# Fitting a minibinder to a greasy surface edged with arginine

Methionine, leucine and phenylalanine offer a binder plenty of oily surface to bury, while arginines beside them bring charges that need water or a polar partner. The helical site considered here, on a bacterial hemerythrin-like domain-containing protein, presents both kinds of chemistry to a 64-residue minibinder.

Target sequence: MVQQRHEIYRPTHKALRHLMYSTAHELGIANFRDDVEARDVITSLERTINRLVIHAEHENNYIHPDLEKRAPGLIAPYETDHQNDEKVYAELKRLAQEADRASGDQKVALGIELYGRFNSFVGDYLGHLVREETELQGALWDNFTDEELGAMGRRLIANIPPDQMPEFLTGVCAALNADELTGMLGRMKAMAPPETFEGVMKMAEQACTPSNFEKVRARLA

Starting binder: MKYTVQTLIEELQEVVDSSGDLDDIVEVMKRYLTHDDFKDKGFDPLSIFLLVAFVVEQLRERNR

In silico complex, binder last:
Amino acid sequence: MVQQRHEIYRPTHKALRHLMYSTAHELGIANFRDDVEARDVITSLERTINRLVIHAEHENNYIHPDLEKRAPGLIAPYETDHQNDEKVYAELKRLAQEADRASGDQKVALGIELYGRFNSFVGDYLGHLVREETELQGALWDNFTDEELGAMGRRLIANIPPDQMPEFLTGVCAALNADELTGMLGRMKAMAPPETFEGVMKMAEQACTPSNFEKVRARLA
Amino acid sequence: MKYTVQTLIEELQEVVDSSGDLDDIVEVMKRYLTHDDFKDKGFDPLSIFLLVAFVVEQLRERNR
């Protein structure tokens, strides 16, 4: 019998990519000459940066220490990437604050600069995510039992700030494919009280594409 | 004294129905999920988290 192994990175990274792509798109279509559009997209960017910071902190705090014990030296380049990302976040926040204070042609120019800098960051960060999903995920499978990986995952999720939890749920629903959603929602159906699961499905209907939700609903029926 | 996903959700629902305090949600989550006697260790952590996330959304709607 083939056992599925825990994937600690790929599902959450799909949600994170979805968030980054949406933010990059919003930055591109926002007209920074319009103060309301600029303020709205800057708010979205700040929310995205906060999510990225917390994501990296959780990896550093709840995955990397265990990997360092079993595979010393492996995580060092990844923590260096996270440290360098902090410098980029500071630059992005500075540009966003300058754009928020500016007006006219200067505000438009800062919007263009912010868009370019964020896209450059996303490009670099996508490579970092793939390396975690391949090299680090592989090392986790090679060095830990399924029970140990489960405990690691439980420690990680126990420390996610509650104010981010509903957005994470909707983000995962928007970012996963129908097979992944069916597996995940099916496991929830098996263990949740019926009324709780019905509520989850109502949220999923709002967050999933109509096509994915129709497939999931039919498969779980 | 049983530490299962089902009792976790039941206890979180009690927080929603009583104090409605997010700090209590955090304390219940930590007590269950990191407990050595947690019974559902083979269950996918992301699925557990998403159930908790739904309970947190219900709390936020109540407090709105």

All structures and binding effects described here are inferred by computation, not observed in experiments.

At the start, the binder's third helix lays F49, L50, L51 and F54 against hydrophobic target residues including I157, F168, M188 and V200. Its second helix and the following loop cover target R154 and its neighbors. Each mutant makes one or more swaps in the parent, meaning the best design so far, and is compared with it.

## D44→W and F54→T

Together, D44→W and F54→T reduce predicted binding. In the parent, loop residue D44 forms a salt bridge with target R187, and F54 rests against target T196, G199, V200 and M203. The mutant cannot be placed reliably on the target. Losing either the charge or the large ring could be responsible.

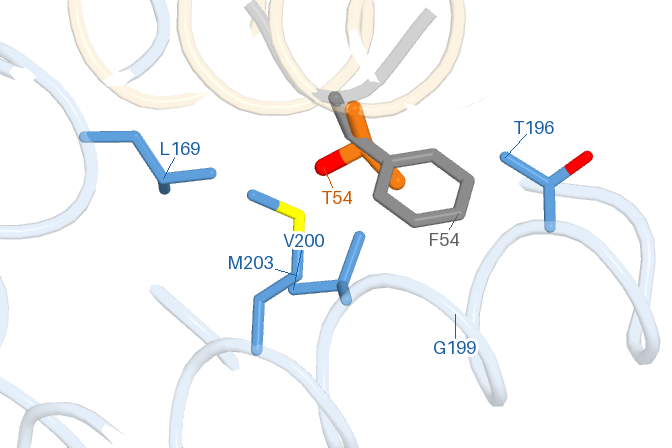
The F54→T swap near target L169, V200 and M203, with the old side chain in gray, the new one in orange and target residues in blue. Dashes in these pictures mark polar contacts in a single prediction; the text goes by what most predictions agree on, which may be fewer bonds.

## M29→V and V56→W

The calculation disfavors M29→V with V56→W. Binder M29, on the second helix, and V56, on the third, both touch target M165 in the parent. Shrinking one while greatly enlarging the other may spoil that shared fit, but there is no dependable model of the complex to confirm it.

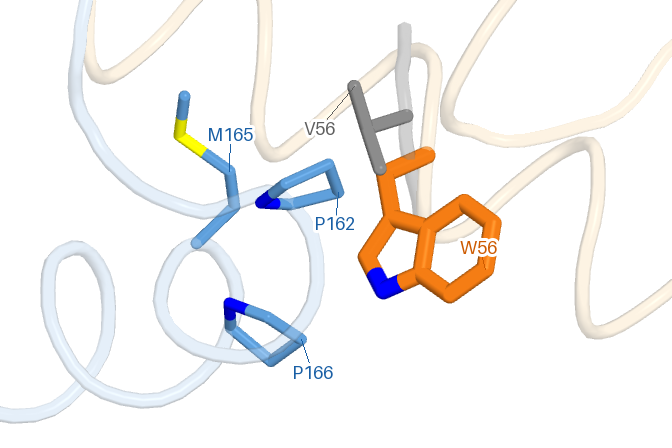
V56→W beside target P162, M165 and P166.

## V56→I

On its own, V56→I reduces predicted binding. Valine touches target M165 and P166, whereas isoleucine keeps only M165. The extra carbon gains no new partner, suggesting that shape matters more here than added hydrophobic surface.

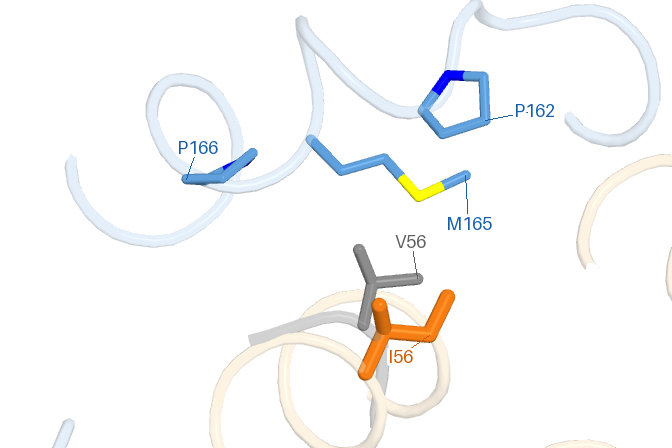
V56→I with target P162, M165 and P166.

## I9→T and I48→V

Pairing I9→T with I48→V is disfavored by the calculation. On the first helix, I9 only grazes target P193 and T196, and threonine settles against P193. On the third, shortening I48 loses its steady contact with target I157. Other contacts shift too, with binder K30 losing its hydrogen bond to target N159. The lost packing is a plausible cost, though neither swap is isolated.

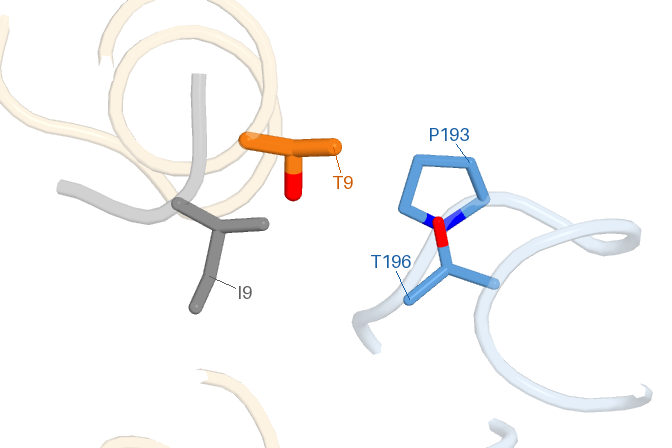
I9→T near target P193 and T196.

## S47→F

Predicted binding is reduced by S47→F. This third-helix serine donates a hydrogen bond to the backbone of target M184. Phenylalanine cannot do that and may crowd the site, although the mutant gives no trustworthy bound structure to inspect.

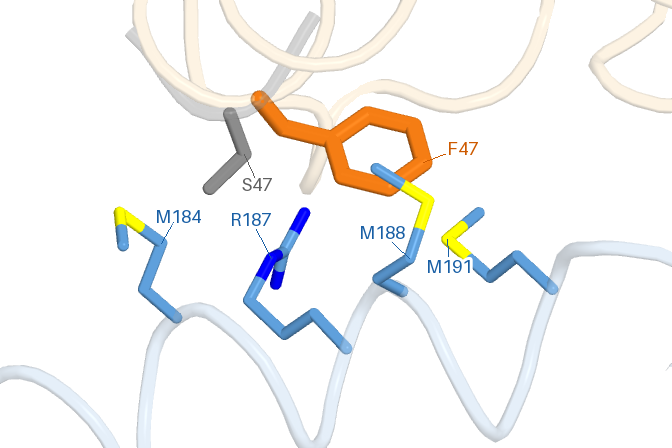
S47→F among target M184, R187, M188 and M191.

## P45→D and F54→Y

The mutant with P45→D and F54→Y has reduced predicted binding. In the parent, P45 begins the third helix and lies against target G150 and G153, while F54 occupies a largely nonpolar patch. Both swaps introduce polar groups that could be costly to bury. With the mutant's placement uncertain, their effects cannot be separated.

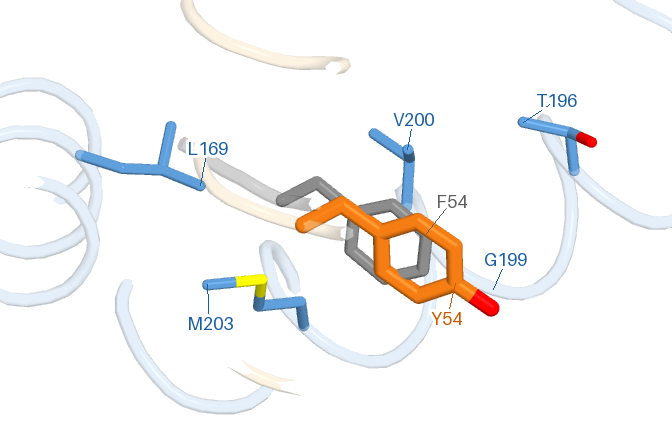
F54→Y near target L169, T196, V200 and M203.

## D44→S and F54→N

The calculation disfavors D44→S combined with F54→N. Serine cannot keep the salt bridge to target R187, and asparagine is a small, polar substitute for a ring lying on target V200 and M203. No convincing complex emerges, so both explanations remain chemical inferences.

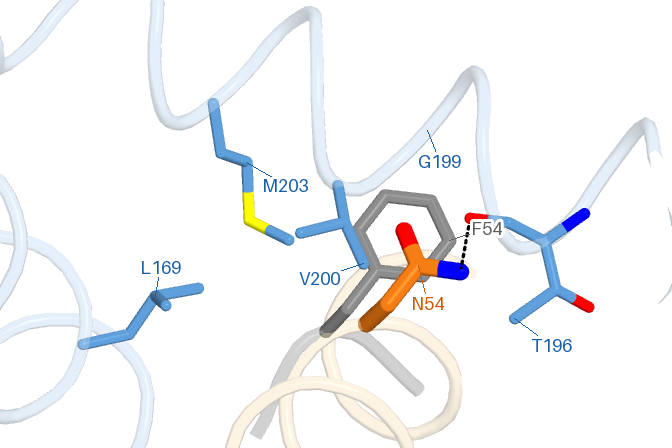
F54→N facing target L169, T196, V200 and M203.

## K41→E and F43→V

With K41→E and F43→V, predicted binding is essentially unchanged, and the parent stays. In the binder's loop, E41 gives up the packing and backbone hydrogen bond that K41 makes with target R154. V43 keeps target M191 but loses R187. Meanwhile, binder D40 gains a salt bridge to R154, which may offset the losses.

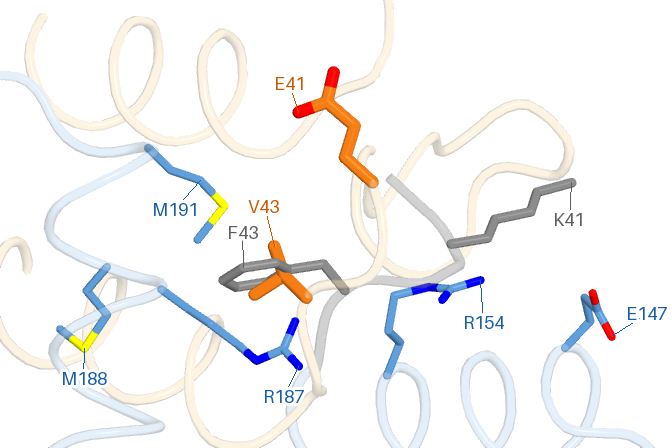
K41→E and F43→V with target R154, R187 and M191.

## S47→D

S47→D improves predicted binding, and this mutant becomes the parent. Serine's hydrogen bond to the target M184 backbone gives way to packing and a salt bridge with target R187. Binder P45 also gains contact with target I157, while several contacts with target R154 are lost. A compact acid probably suits this position because it complements the neighboring arginine, as phenylalanine cannot.

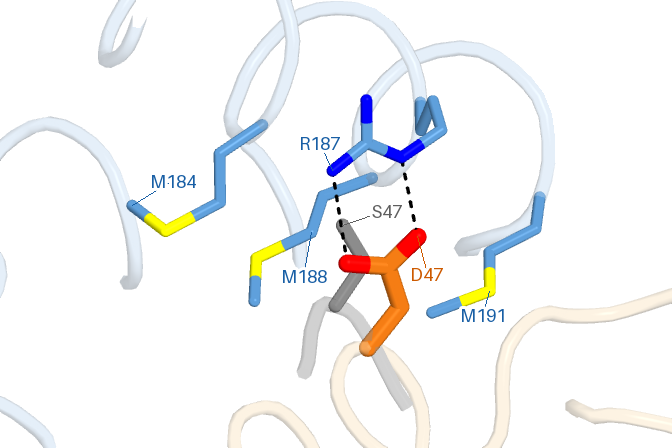
S47→D beside target M184, R187 and M188.

## D47→M

D47→M reduces predicted binding. Methionine spreads across target M184, R187 and M188, but the salt bridge disappears. Taken with the serine and phenylalanine variants, this suggests that charge pairing is worth more here than additional nonpolar contact, so D47 stays.

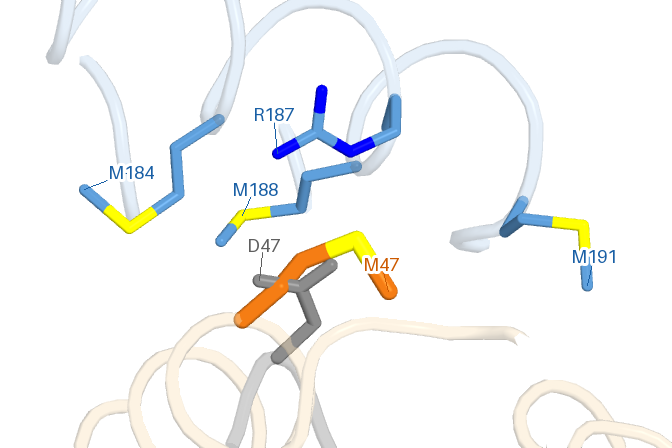
D47→M beside target M184, R187 and M188.

## L50→F and V56→L

The calculation strongly favors L50→F with V56→L, and both pass into the new parent. Within the third helix, L50 touches target F168, L169, M184 and M188; its replacement contacts F168, V172 and M184. L56 reaches target M165, where V56 has no steady contact in the outgoing parent. Binder L33 also regains a backbone hydrogen bond to target R154.

An aromatic ring may fill the space beside F168 better than leucine does, but the gain belongs to the pair of swaps.

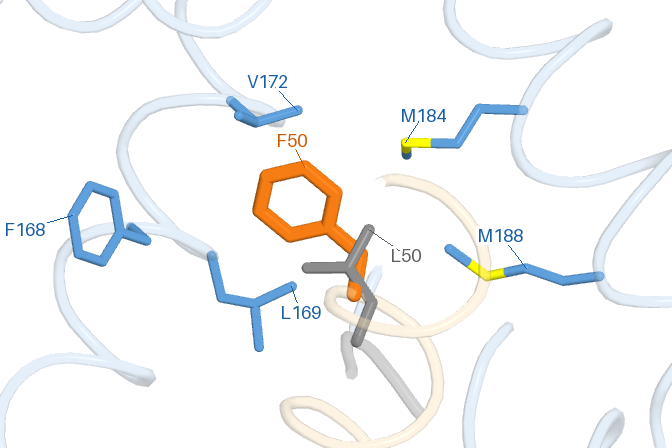
L50→F among target F168, L169, V172, M184 and M188.

## K30→L and K41→I

Predicted binding is greatly reduced by K30→L with K41→I. In the parent, second-helix K30 lies against target A158 and hydrogen-bonds to N159, while loop residue K41 leans on target R154. The branched hydrocarbons lack lysine's reach and polar tip, which may matter at these polar contacts. The mutant's binding geometry is too uncertain to say more.

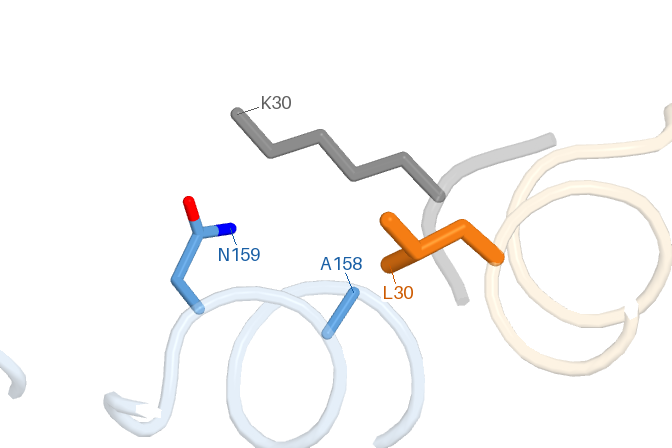
K30→L next to target A158 and N159.

## P45→S

P45→S is strongly disfavored by the calculation. Proline fits against target G150, G153 and R154, while serine retains only G153. Farther away, binder V5 loses target M191 and binder T34 loses target R155, although other contacts appear. Glycines leave a shallow hollow on a helix, and proline may both fill it and steady the start of the binder's own helix.

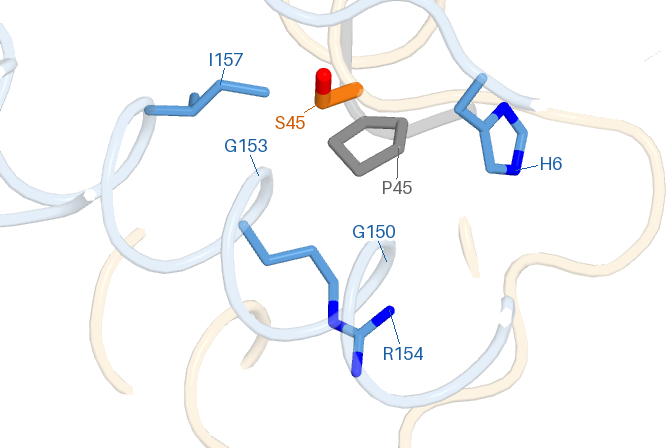
P45→S opposite target G150, G153 and R154.

## P45→N

Swapping P45→N sharply reduces predicted binding. Asparagine touches both target glycines and even hydrogen-bonds to the G150 backbone, yet it loses the packing on R154, and the same V5 and T34 contacts disappear. As with serine, a flexible polar residue seems a poor replacement for the rigid nonpolar ring.

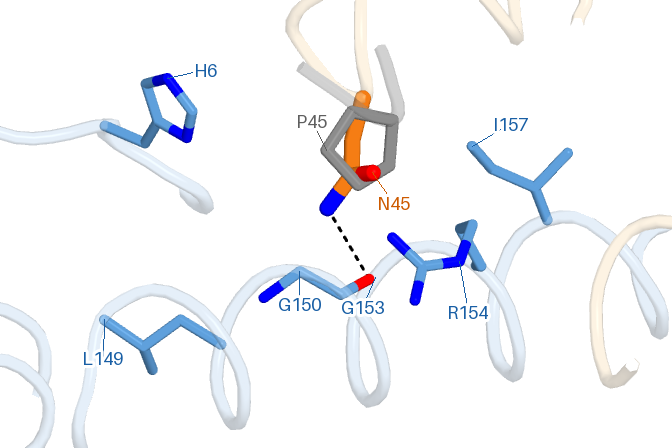
P45→N opposite target L149, G150, G153 and R154.

## V26→A and L56→V

V26→A with L56→V improves predicted binding, giving a new parent. On the second helix, alanine keeps valine's contact with target P162. Position 56 returns to its original valine and still touches target M165. The partners are the same, so the contacts do not explain the gain. Smaller side chains might let the helices seat more comfortably, but neither swap can take the credit alone.

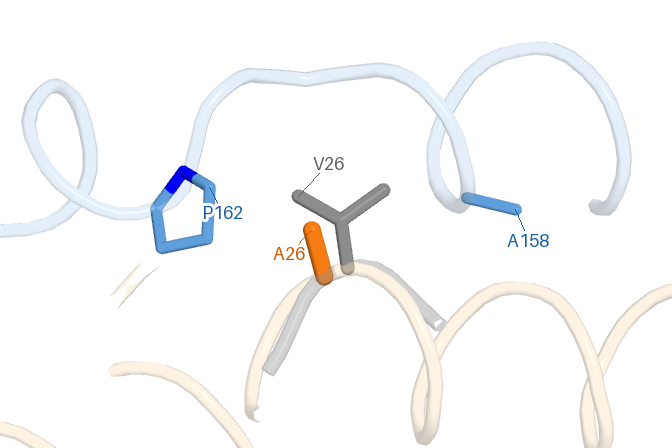
V26→A near target A158 and P162.

## F54→Y

Made alone, F54→Y greatly reduces predicted binding. In this parent, phenylalanine nestles among target L169, C173, M188, V200, M203 and A204. Tyrosine keeps V200 and M203 but trades the others for T196 and G199. Its hydroxyl probably fits poorly in the oily pocket, pushing the ring toward the rim.

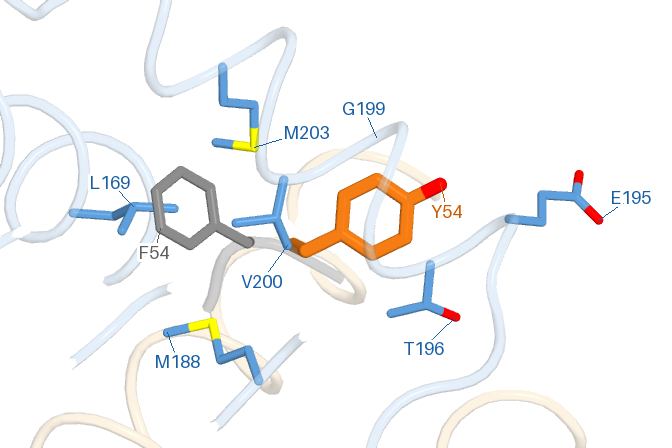
F54→Y with target L169, M188, T196, G199, V200 and M203.

## The resulting design

The best design is the mutant made by V26→A and L56→V. Its net changes from the start are V26→A, S47→D and L50→F. Predicted binding is greatly improved over the starting binder, and the interface is modelled with confidence.

Final binder: MKYTVQTLIEELQEVVDSSGDLDDIAEVMKRYLTHDDFKDKGFDPLDIFFLVAFVVEQLRERNR

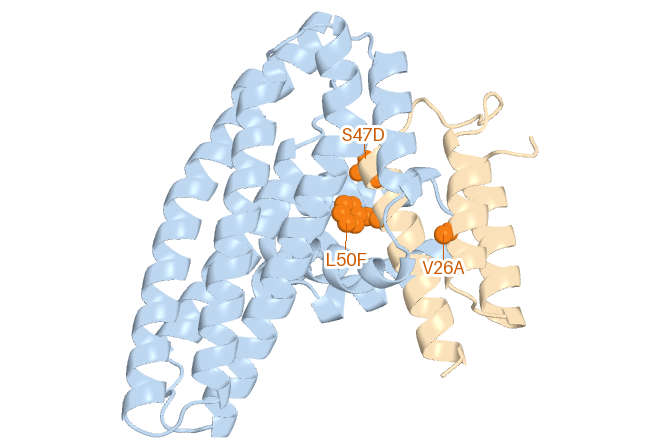
The whole final complex, with the target in pale blue, the binder in pale orange and the changed side chains A26, D47 and F50 as orange spheres.

## What this target wants from a binder

The predictions favor a hydrophobic face on the binder's third helix. F49 covers target I157, I160, M165 and F168; F50 sits by target F168, V172 and M184; and F54 fills the pocket around target L169 and V200. Aliphatic I48 and L51 extend this face to target M191.

Around that core, the calculation prefers proline at binder position 45, against target G150 and G153, and aspartate at 47, paired with target R187. Small nonpolar side chains suffice at 26 and 56, facing target P162 and M165. The binder's second helix and loop cover target R154 to A158, with L33 supplying a backbone hydrogen bond, and the loop tolerates some change at 41 and 43.

The predictions argue against polar replacements at 45 or 54, even one as conservative as tyrosine for phenylalanine. They also disfavor large hydrophobic residues at 47 and making both K30 and K41 hydrophobic. Extra bulk at 56 brings no consistent predicted benefit.